Fitting a nanobody to the surface of SinR

The nanobody covered a patch of helices and adjoining loops on SinR, an HTH-type transcriptional regulator from Rhodobacterales, where charged side chains lay among aromatic and aliphatic ones. Structures and outcomes alike were computed rather than measured, so read every binding effect as a prediction.

Target sequence: MKTTVKSPLRDILARNMRLLRAERGWSQEFLAAEAGVNRTYLSAVERSEQNISLDNIYKIAVALDVPAWTLLQEAKTT

Starting nanobody: QVQLQESGGGLVQPGGSLRLSCAASGTIVNMRGMGWYRQAPGKERELVASIGRRGNTYYAESVEGRFTISRDNVKNTLYLQMNSLKPEDTAMYYCRDYLSGSWGQGTQVTVSS

A model of the two together, with the target as the first chain:
């Protein structure tokens, strides 16, 4: 059983998703419909509660119209 | 590289209408998310309306029922039809292309009696 390490990527992804939705005025339900994913699942992703698959990251990136790698990018300082 | 040019702004009386256009040029991908934003003097830029890749639309509460966002993928042009204009709609209006992150230079809308 291996469960003791969680990467910071869940929080980075969640923050980027919230920021990009806010810039567009989109609710979680709106983004879920655009991405073709379940709203409850997307909510859990934004609470850093999911070990999300690469393919689901891609669906979200396409819906937001950003390169997928940017969803895992930390915010730059000044 | 995407370049955006807004047009269609002007001076209009309350209750009037305007249609803003945002022409996109450069490397263009059809069926993309875009949005309209506005900034009044002394205020922060605010979201007015946005349209997603699949065509779902969002409107700020202050403009819902009066403004309509639309997109012509053949002309690569984003539109904002603004009806029943009010003095509080006075602002510089900007379009944004989400995929490139680009902003236009803005077009002024002034609503005064």
């Amino acid at each position: 059983m291996k469960t003791t390490v969680k990467s910071p990527l869940r929080d980075i992804l969640a923050r980027n998703m919230r920021l990009l939705r806010a810039e567009r005025g989109w609710s979680q339900e709106f983004l879920a419909a655009e991405a073709g994913v379940n709203r409850t699942y997307l909510s859990a992703v934004e609470r850093s509660e999911q070990n999300i698959s690469l393919d689901n990251i891609y669906k979200i990136a396409v819906a937001l119209d950003v390169p997928a790698w940017t969803l895992l990018q930390e915010a730059k300082t000044t | 590289q995407v370049q955006l040019q807004e047009s269609g702004g002007g001076l209009v009386q309350p209750g009037g209408s305007l249609r803003l256009s945002c022409a996109a040029s450069g490397t263009i991908v059809n069926m993309r998310g875009m949005g309209w934003y506005r900034q009044a003097p002394g205020k922060e830029r605010e979201l007015v309306a946005s349209i997603g890749r699949r065509g779902n639309t969002y409107y700020a509460e202050s403009v819902e029922g009066r403004f309509t966002i639309s997109r012509d993928n053949v002309k690569n042009t984003l539109y904002l039809q603004m009806n029943s204009l009010k003095p509080e709609d006075t602002a510089m209006y900007y379009c944004r292309d989400y995929l490139s992150g680009s902003w236009g230079q803005g077009t002024q809308v002034t609503v005064s009696s």

Numbering runs sequentially along each chain, without an antibody scheme. On the target, the patch included Glu23, Arg24, Phe30, Glu34 and Val62 in helices, and Gly25, Trp26 and Asp65 in loops. A script chose the binder mutations, and each candidate was built on and compared with the best design so far, called the reference.

The first candidate set Gly33Ile in CDR1 and Tyr58Thr in CDR2 against the starting reference, and predicted binding favored the reference by far. Gly33 had made a backbone hydrogen bond to the target's Asp65, and Tyr58 had rested against its Gly25. The candidate had no reliable pose. Added bulk at 33 or the missing ring at 58 could have been responsible.

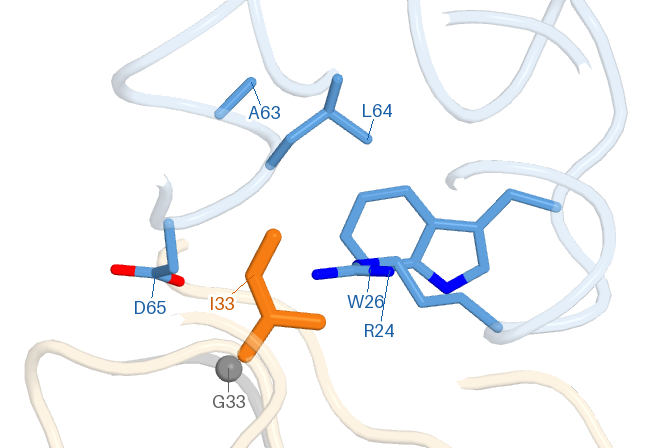
Gly33Ile overlaid on the reference pose near target Trp26 and Asp65, with the old side chain gray, the new one orange and target residues blue. Here and below, any dashes link polar atoms that lie close in one sampled model; the text counts only contacts that most of the models share.

When Thr57Gly and Tyr58Phe were introduced into CDR2, predicted binding declined. Position 57 only grazed the target's Phe30 either way. Phe58 kept the contact with target Gly25 and added Trp26, while binder Ser50 gained packing on target Arg24 and binder Asn56 lost its packing on target Glu34. A looser backbone at 57 or the missing hydroxyl at 58 may have cost something.

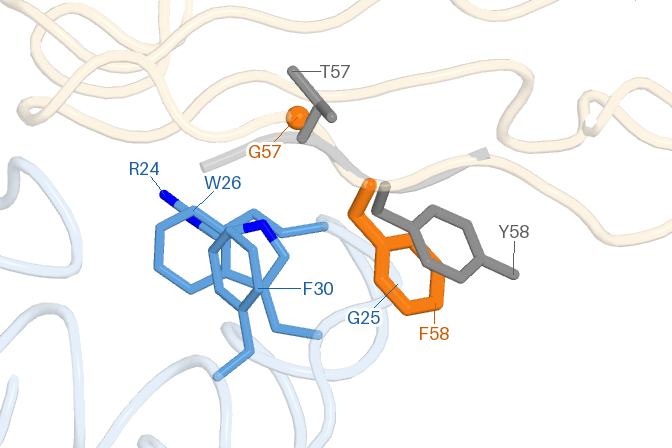
Tyr58Phe and Thr57Gly beside target Gly25, Trp26 and Phe30.

Arg54Lys in CDR2 with Gly101Asn in CDR3 likely made a better binder than the reference. Lys54 kept arginine's positive charge, its backbone-mediated hydrogen bonds with the target's Glu34 and its packing on that residue. Position 101 had no lasting target contact before or after. The contacts did not explain the gain, and neither mutation could be credited alone. Both were carried forward.

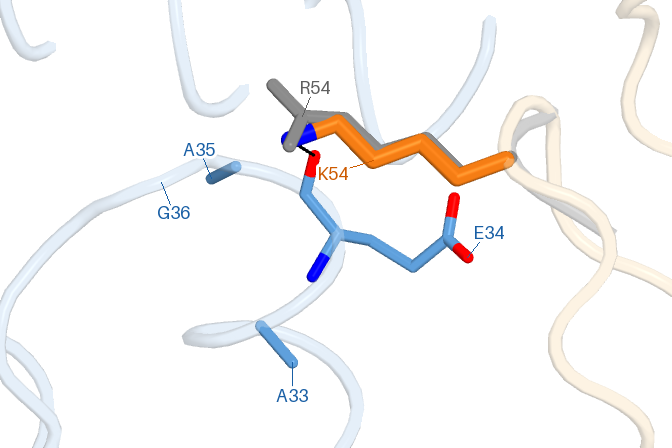
Arg54Lys beside target Ala33, Glu34 and Ala35.

For Tyr58Ile versus the new reference, the predicted advantage went heavily to the reference. Isoleucine touched the target's Trp26 and Phe30 as well as Gly25, while binder Asn56 stopped packing on target Glu34. Touching more residues did not mean fitting better. Glycine leaves backbone exposed, and a flat tyrosine ring may have covered it better than a branched side chain.

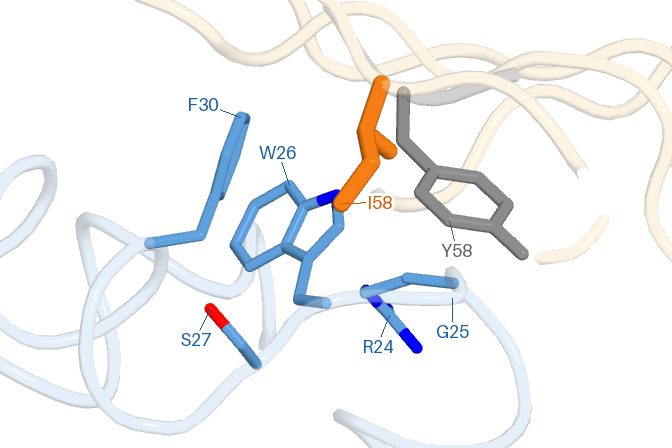
Tyr58Ile among target Gly25, Trp26 and Phe30.

With Asn56Lys in CDR2 and Tyr98Gln in CDR3, predicted binding fell sharply. Asn56 had hydrogen-bonded to the target's Glu34 and packed on it and Phe30, while Tyr98 had lain against target Arg24. The complex could not be modeled with confidence. A lysine near a glutamate looks attractive, but any such benefit may have been outweighed by losing the short amide or the ring.

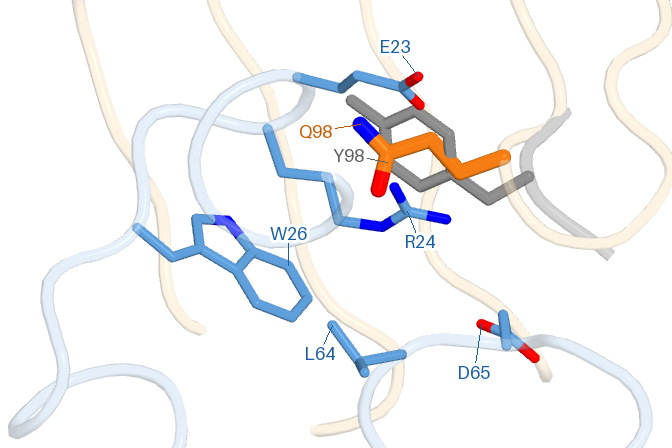
Tyr98Gln overlaid on the reference pose near target Glu23 and Arg24.

Ser50Gln with Ile51Leu, both in CDR2, likely made a much poorer binder. Ser50 had hydrogen-bonded to the target's Trp26 and to the backbone of Arg24, whereas Ile51 had only brushed Trp26. No dependable pose emerged. Glutamine can form hydrogen bonds too, but it may have been too long for a spot where serine already reached its partners.

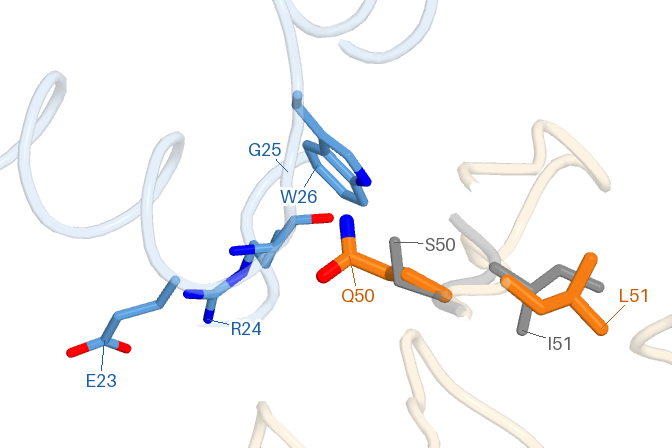
Ser50Gln and Ile51Leu overlaid on the reference pose near target Arg24 and Trp26.

Pairing Ser50Gln with Arg96His in CDR3 left the reference far ahead in predicted binding. Besides changing the serine, this removed a salt bridge from binder Arg96 to target Glu23, which a shorter, mostly neutral histidine would struggle to replace. The placement was again uncertain. Glutamine at 50 was common to both candidates, but it was never tested alone.

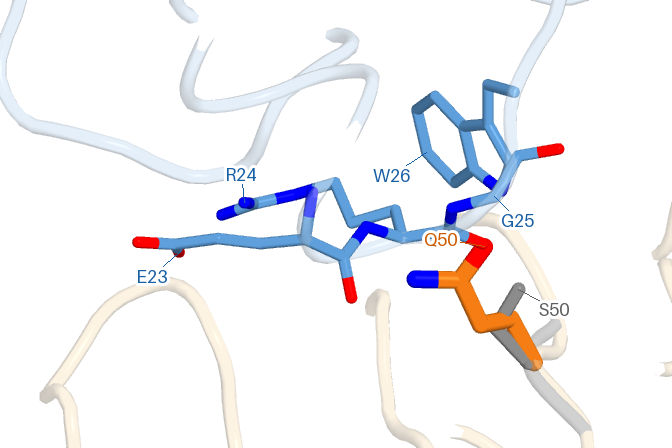
Ser50Gln overlaid on the reference pose near target Arg24, Gly25 and Trp26.

When Gly33Glu was introduced by itself, predicted binding dropped steeply, and no trustworthy pose remained. The glycine backbone had bonded to the target's Asp65, so glutamate would have brought both bulk and negative charge close to a carboxylate. Crowding would also fit the earlier isoleucine result, with repulsion a possible extra penalty here.

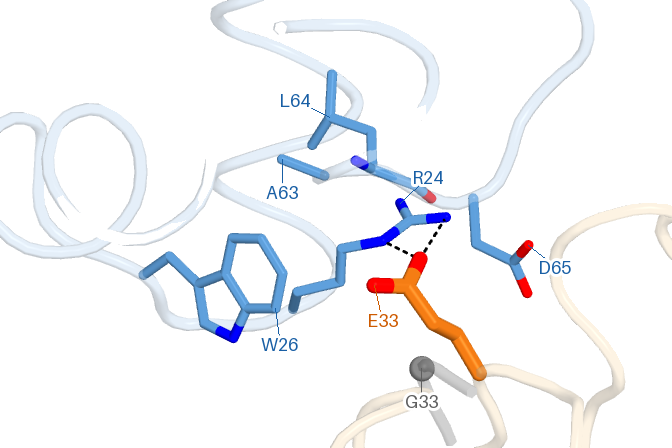
Gly33Glu near target Trp26, Leu64 and Asp65.

Gly52Ala in CDR2 likely gave a better binder than the reference. Glycine had hardly reached the target's Trp26, Phe30 and Glu34, but alanine packed against them all, suggesting that its methyl filled a small hollow. Binder Leu99 also picked up target Pro67. Binder Asn56 lost its packing on Glu34 here too, so that loss alone probably did not explain the earlier declines. Ala52 joined the reference.

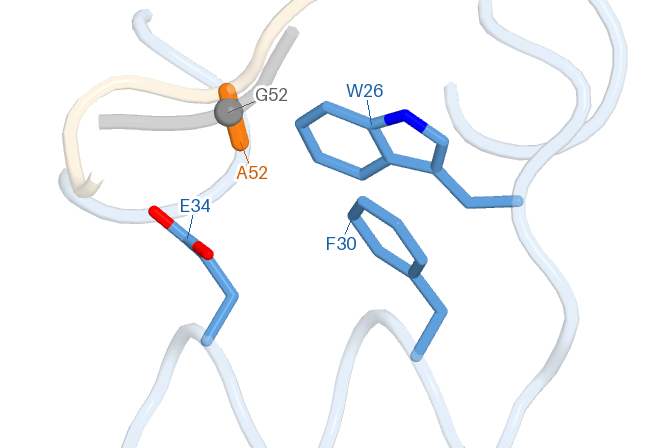
Gly52Ala among target Trp26, Phe30 and Glu34.

For Tyr98Gly against the updated reference, the prediction strongly favored the reference. The tyrosine's packing on target Arg24 gave way to an unsettled pose. Aromatic rings pair well with arginine's flat, charged head and its aliphatic stem, and glycine probably gave up that support while also loosening CDR3.

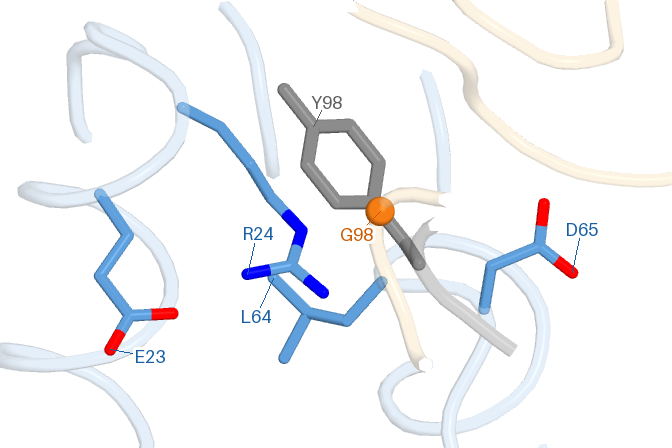
Tyr98Gly overlaid on the reference pose near target Glu23 and Arg24.

Once Arg96Asn and Tyr98Ser were introduced together, predicted binding declined severely, with no credible placement on the target. These short, neutral side chains replaced the binder's partners for target Glu23 and Arg24. Removing Arg96 also took a positive charge away from the like-charged Arg24, but any relief was apparently insufficient.

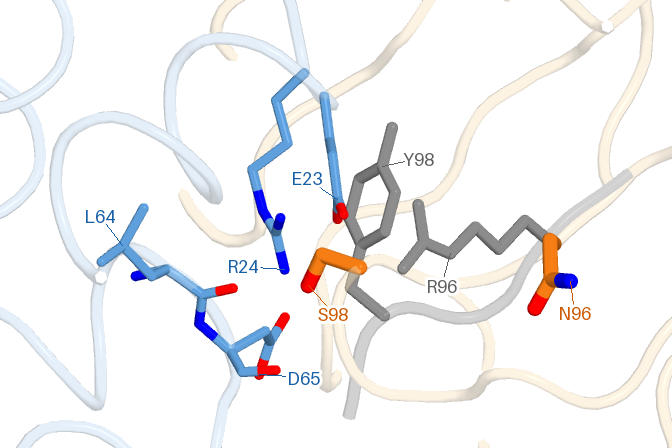
Tyr98Ser and Arg96Asn overlaid on the reference pose near target Glu23 and Arg24.

Ala52Val with Leu99Glu in CDR3 likely produced a far poorer binder, and its pose was unresolved. Ala52 had nestled against the target's Trp26, Phe30 and Glu34. Leu99 had bonded backbone to backbone with target Asp65 and packed along Asp65, Val66 and Pro67. Valine may have overfilled the hollow, or glutamate may have been repelled by Asp65.

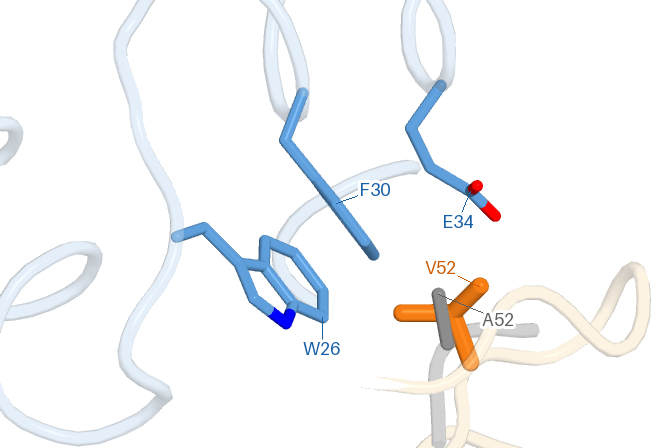
Ala52Val overlaid on the reference pose near target Trp26, Phe30 and Glu34.

Ser50Tyr plus Leu99Asn versus the reference gave the reference a wide predicted advantage. No convincing pose was found. Tyrosine put a large ring where serine had fitted against the target's Arg24 and Trp26, and asparagine put a polar amide where leucine had covered target Val66 and Pro67. Either could have accounted for the drop.

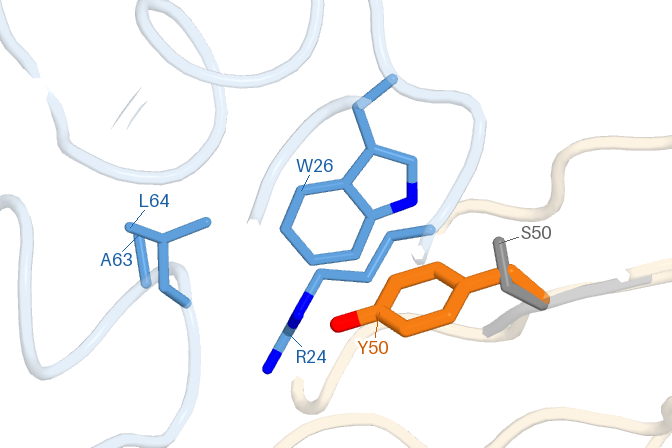
Ser50Tyr overlaid on the reference pose near target Arg24 and Trp26.

When Arg96Ser was introduced alone, predicted binding fell a long way and the binder lost its well-defined placement. Serine had neither the reach nor the charge to bridge to the target's Glu23. This isolated position 96 and suggested that the salt bridge was worth more than any repulsion from target Arg24, consistent with the histidine and asparagine candidates.

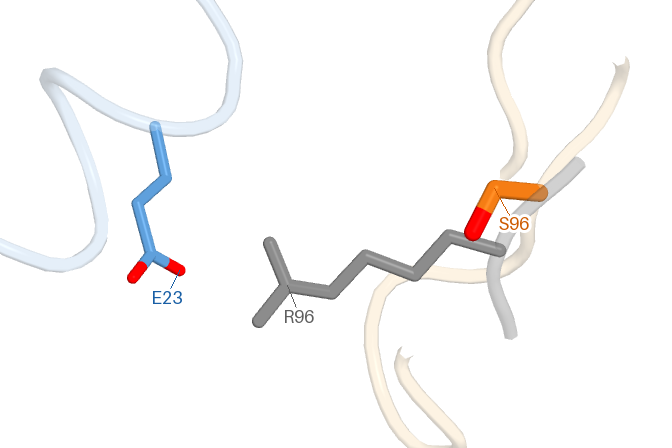
Arg96Ser beside target Glu23.

Gly33Ala with Leu99Phe likely made a better binder than the reference. Ala33 kept the backbone hydrogen bond to the target's Asp65 and added packing against it. Phe99 retained leucine's backbone bond to Asp65 and its contacts along Asp65, Val66 and Pro67. Binder Arg32 gained a salt bridge to Asp65, although binder Asp97 also came near that like charge, and binder Arg96 no longer sat close to target Arg24. A snugger fit around this target loop was plausible, but the credit could not be divided. Both mutations were kept.

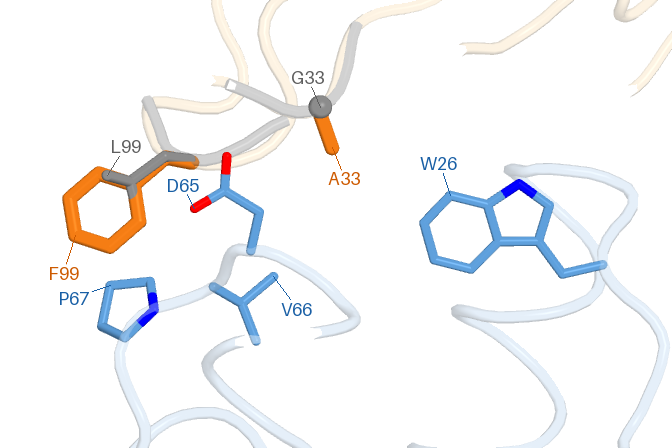
Leu99Phe and Gly33Ala near target Asp65, Val66 and Pro67.

Phe99Tyr versus that reference was roughly a tie in predicted binding. Tyrosine made the same backbone bond to target Asp65 and the same packing along Asp65, Val66 and Pro67. Its hydroxyl appeared to add nothing, and phenylalanine stayed.

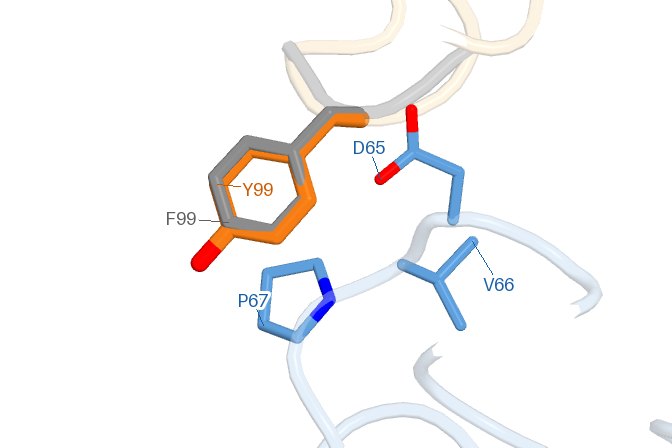
Phe99Tyr against target Asp65, Val66 and Pro67.

When Thr57Phe was introduced, predicted binding held about steady. Like threonine, the ring only skimmed the target's Phe30, so the extra hydrophobic surface seemed to go unused. Thr57 was retained.

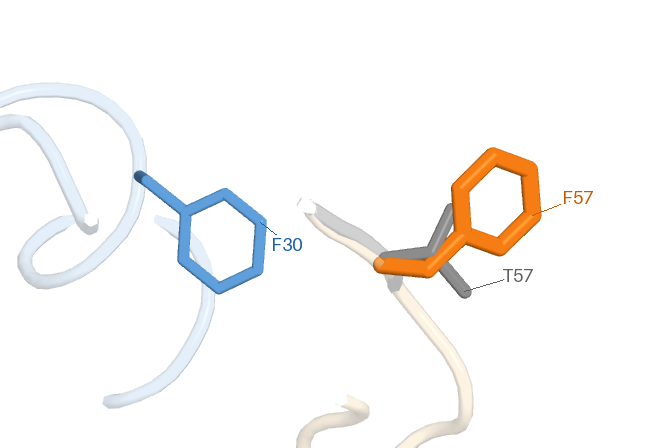
Thr57Phe near target Phe30.

The best design overall carried Gly33Ala, Gly52Ala, Arg54Lys, Leu99Phe and Gly101Asn. It was predicted to bind far better than the starting nanobody, with a confidently modeled interface.

Final nanobody: QVQLQESGGGLVQPGGSLRLSCAASGTIVNMRAMGWYRQAPGKERELVASIARKGNTYYAESVEGRFTISRDNVKNTLYLQMNSLKPEDTAMYYCRDYFSNSWGQGTQVTVSS

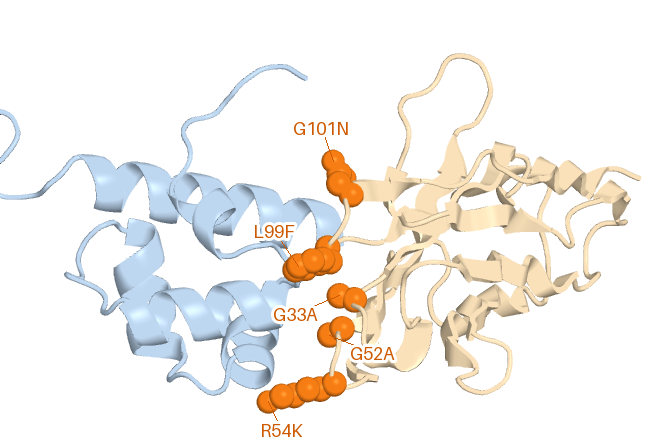
The whole final complex, with the target pale blue, the binder pale orange and side chains that differ from the start as orange spheres.

Taken together, the predictions favored a binder that met the target's Glu23 with arginine at 96 and its Arg24 with tyrosine at 98, both positions isolated by single mutations. They favored tyrosine at 58 over target Gly25, and alanine at 52 against target Trp26, Phe30 and Glu34. Around target Asp65, Val66 and Pro67, they favored alanine at 33 together with a ring at 99, either phenylalanine or tyrosine, with the backbone hydrogen bonds intact.

The favored design also kept a small hydroxyl at 50 and an amide at 56, though these were only changed alongside other mutations. Binder Arg32 and Arg53 paired with target Asp65, and Lys54 lay against target Glu34. Framework Tyr37 and Leu47 met target Glu23 and Arg24, but were never varied.

The predictions argued against shortening Arg96, stripping the rings from 58 or 98, and putting glutamate at 33. Less directly, they discouraged anything larger than alanine at 33 or 52, larger residues at 50, and asparagine or glutamate at 99. Where the binder already lay close to this target, they favored adding about a methyl group's worth of bulk while preserving the existing salt bridges and hydrogen bonds.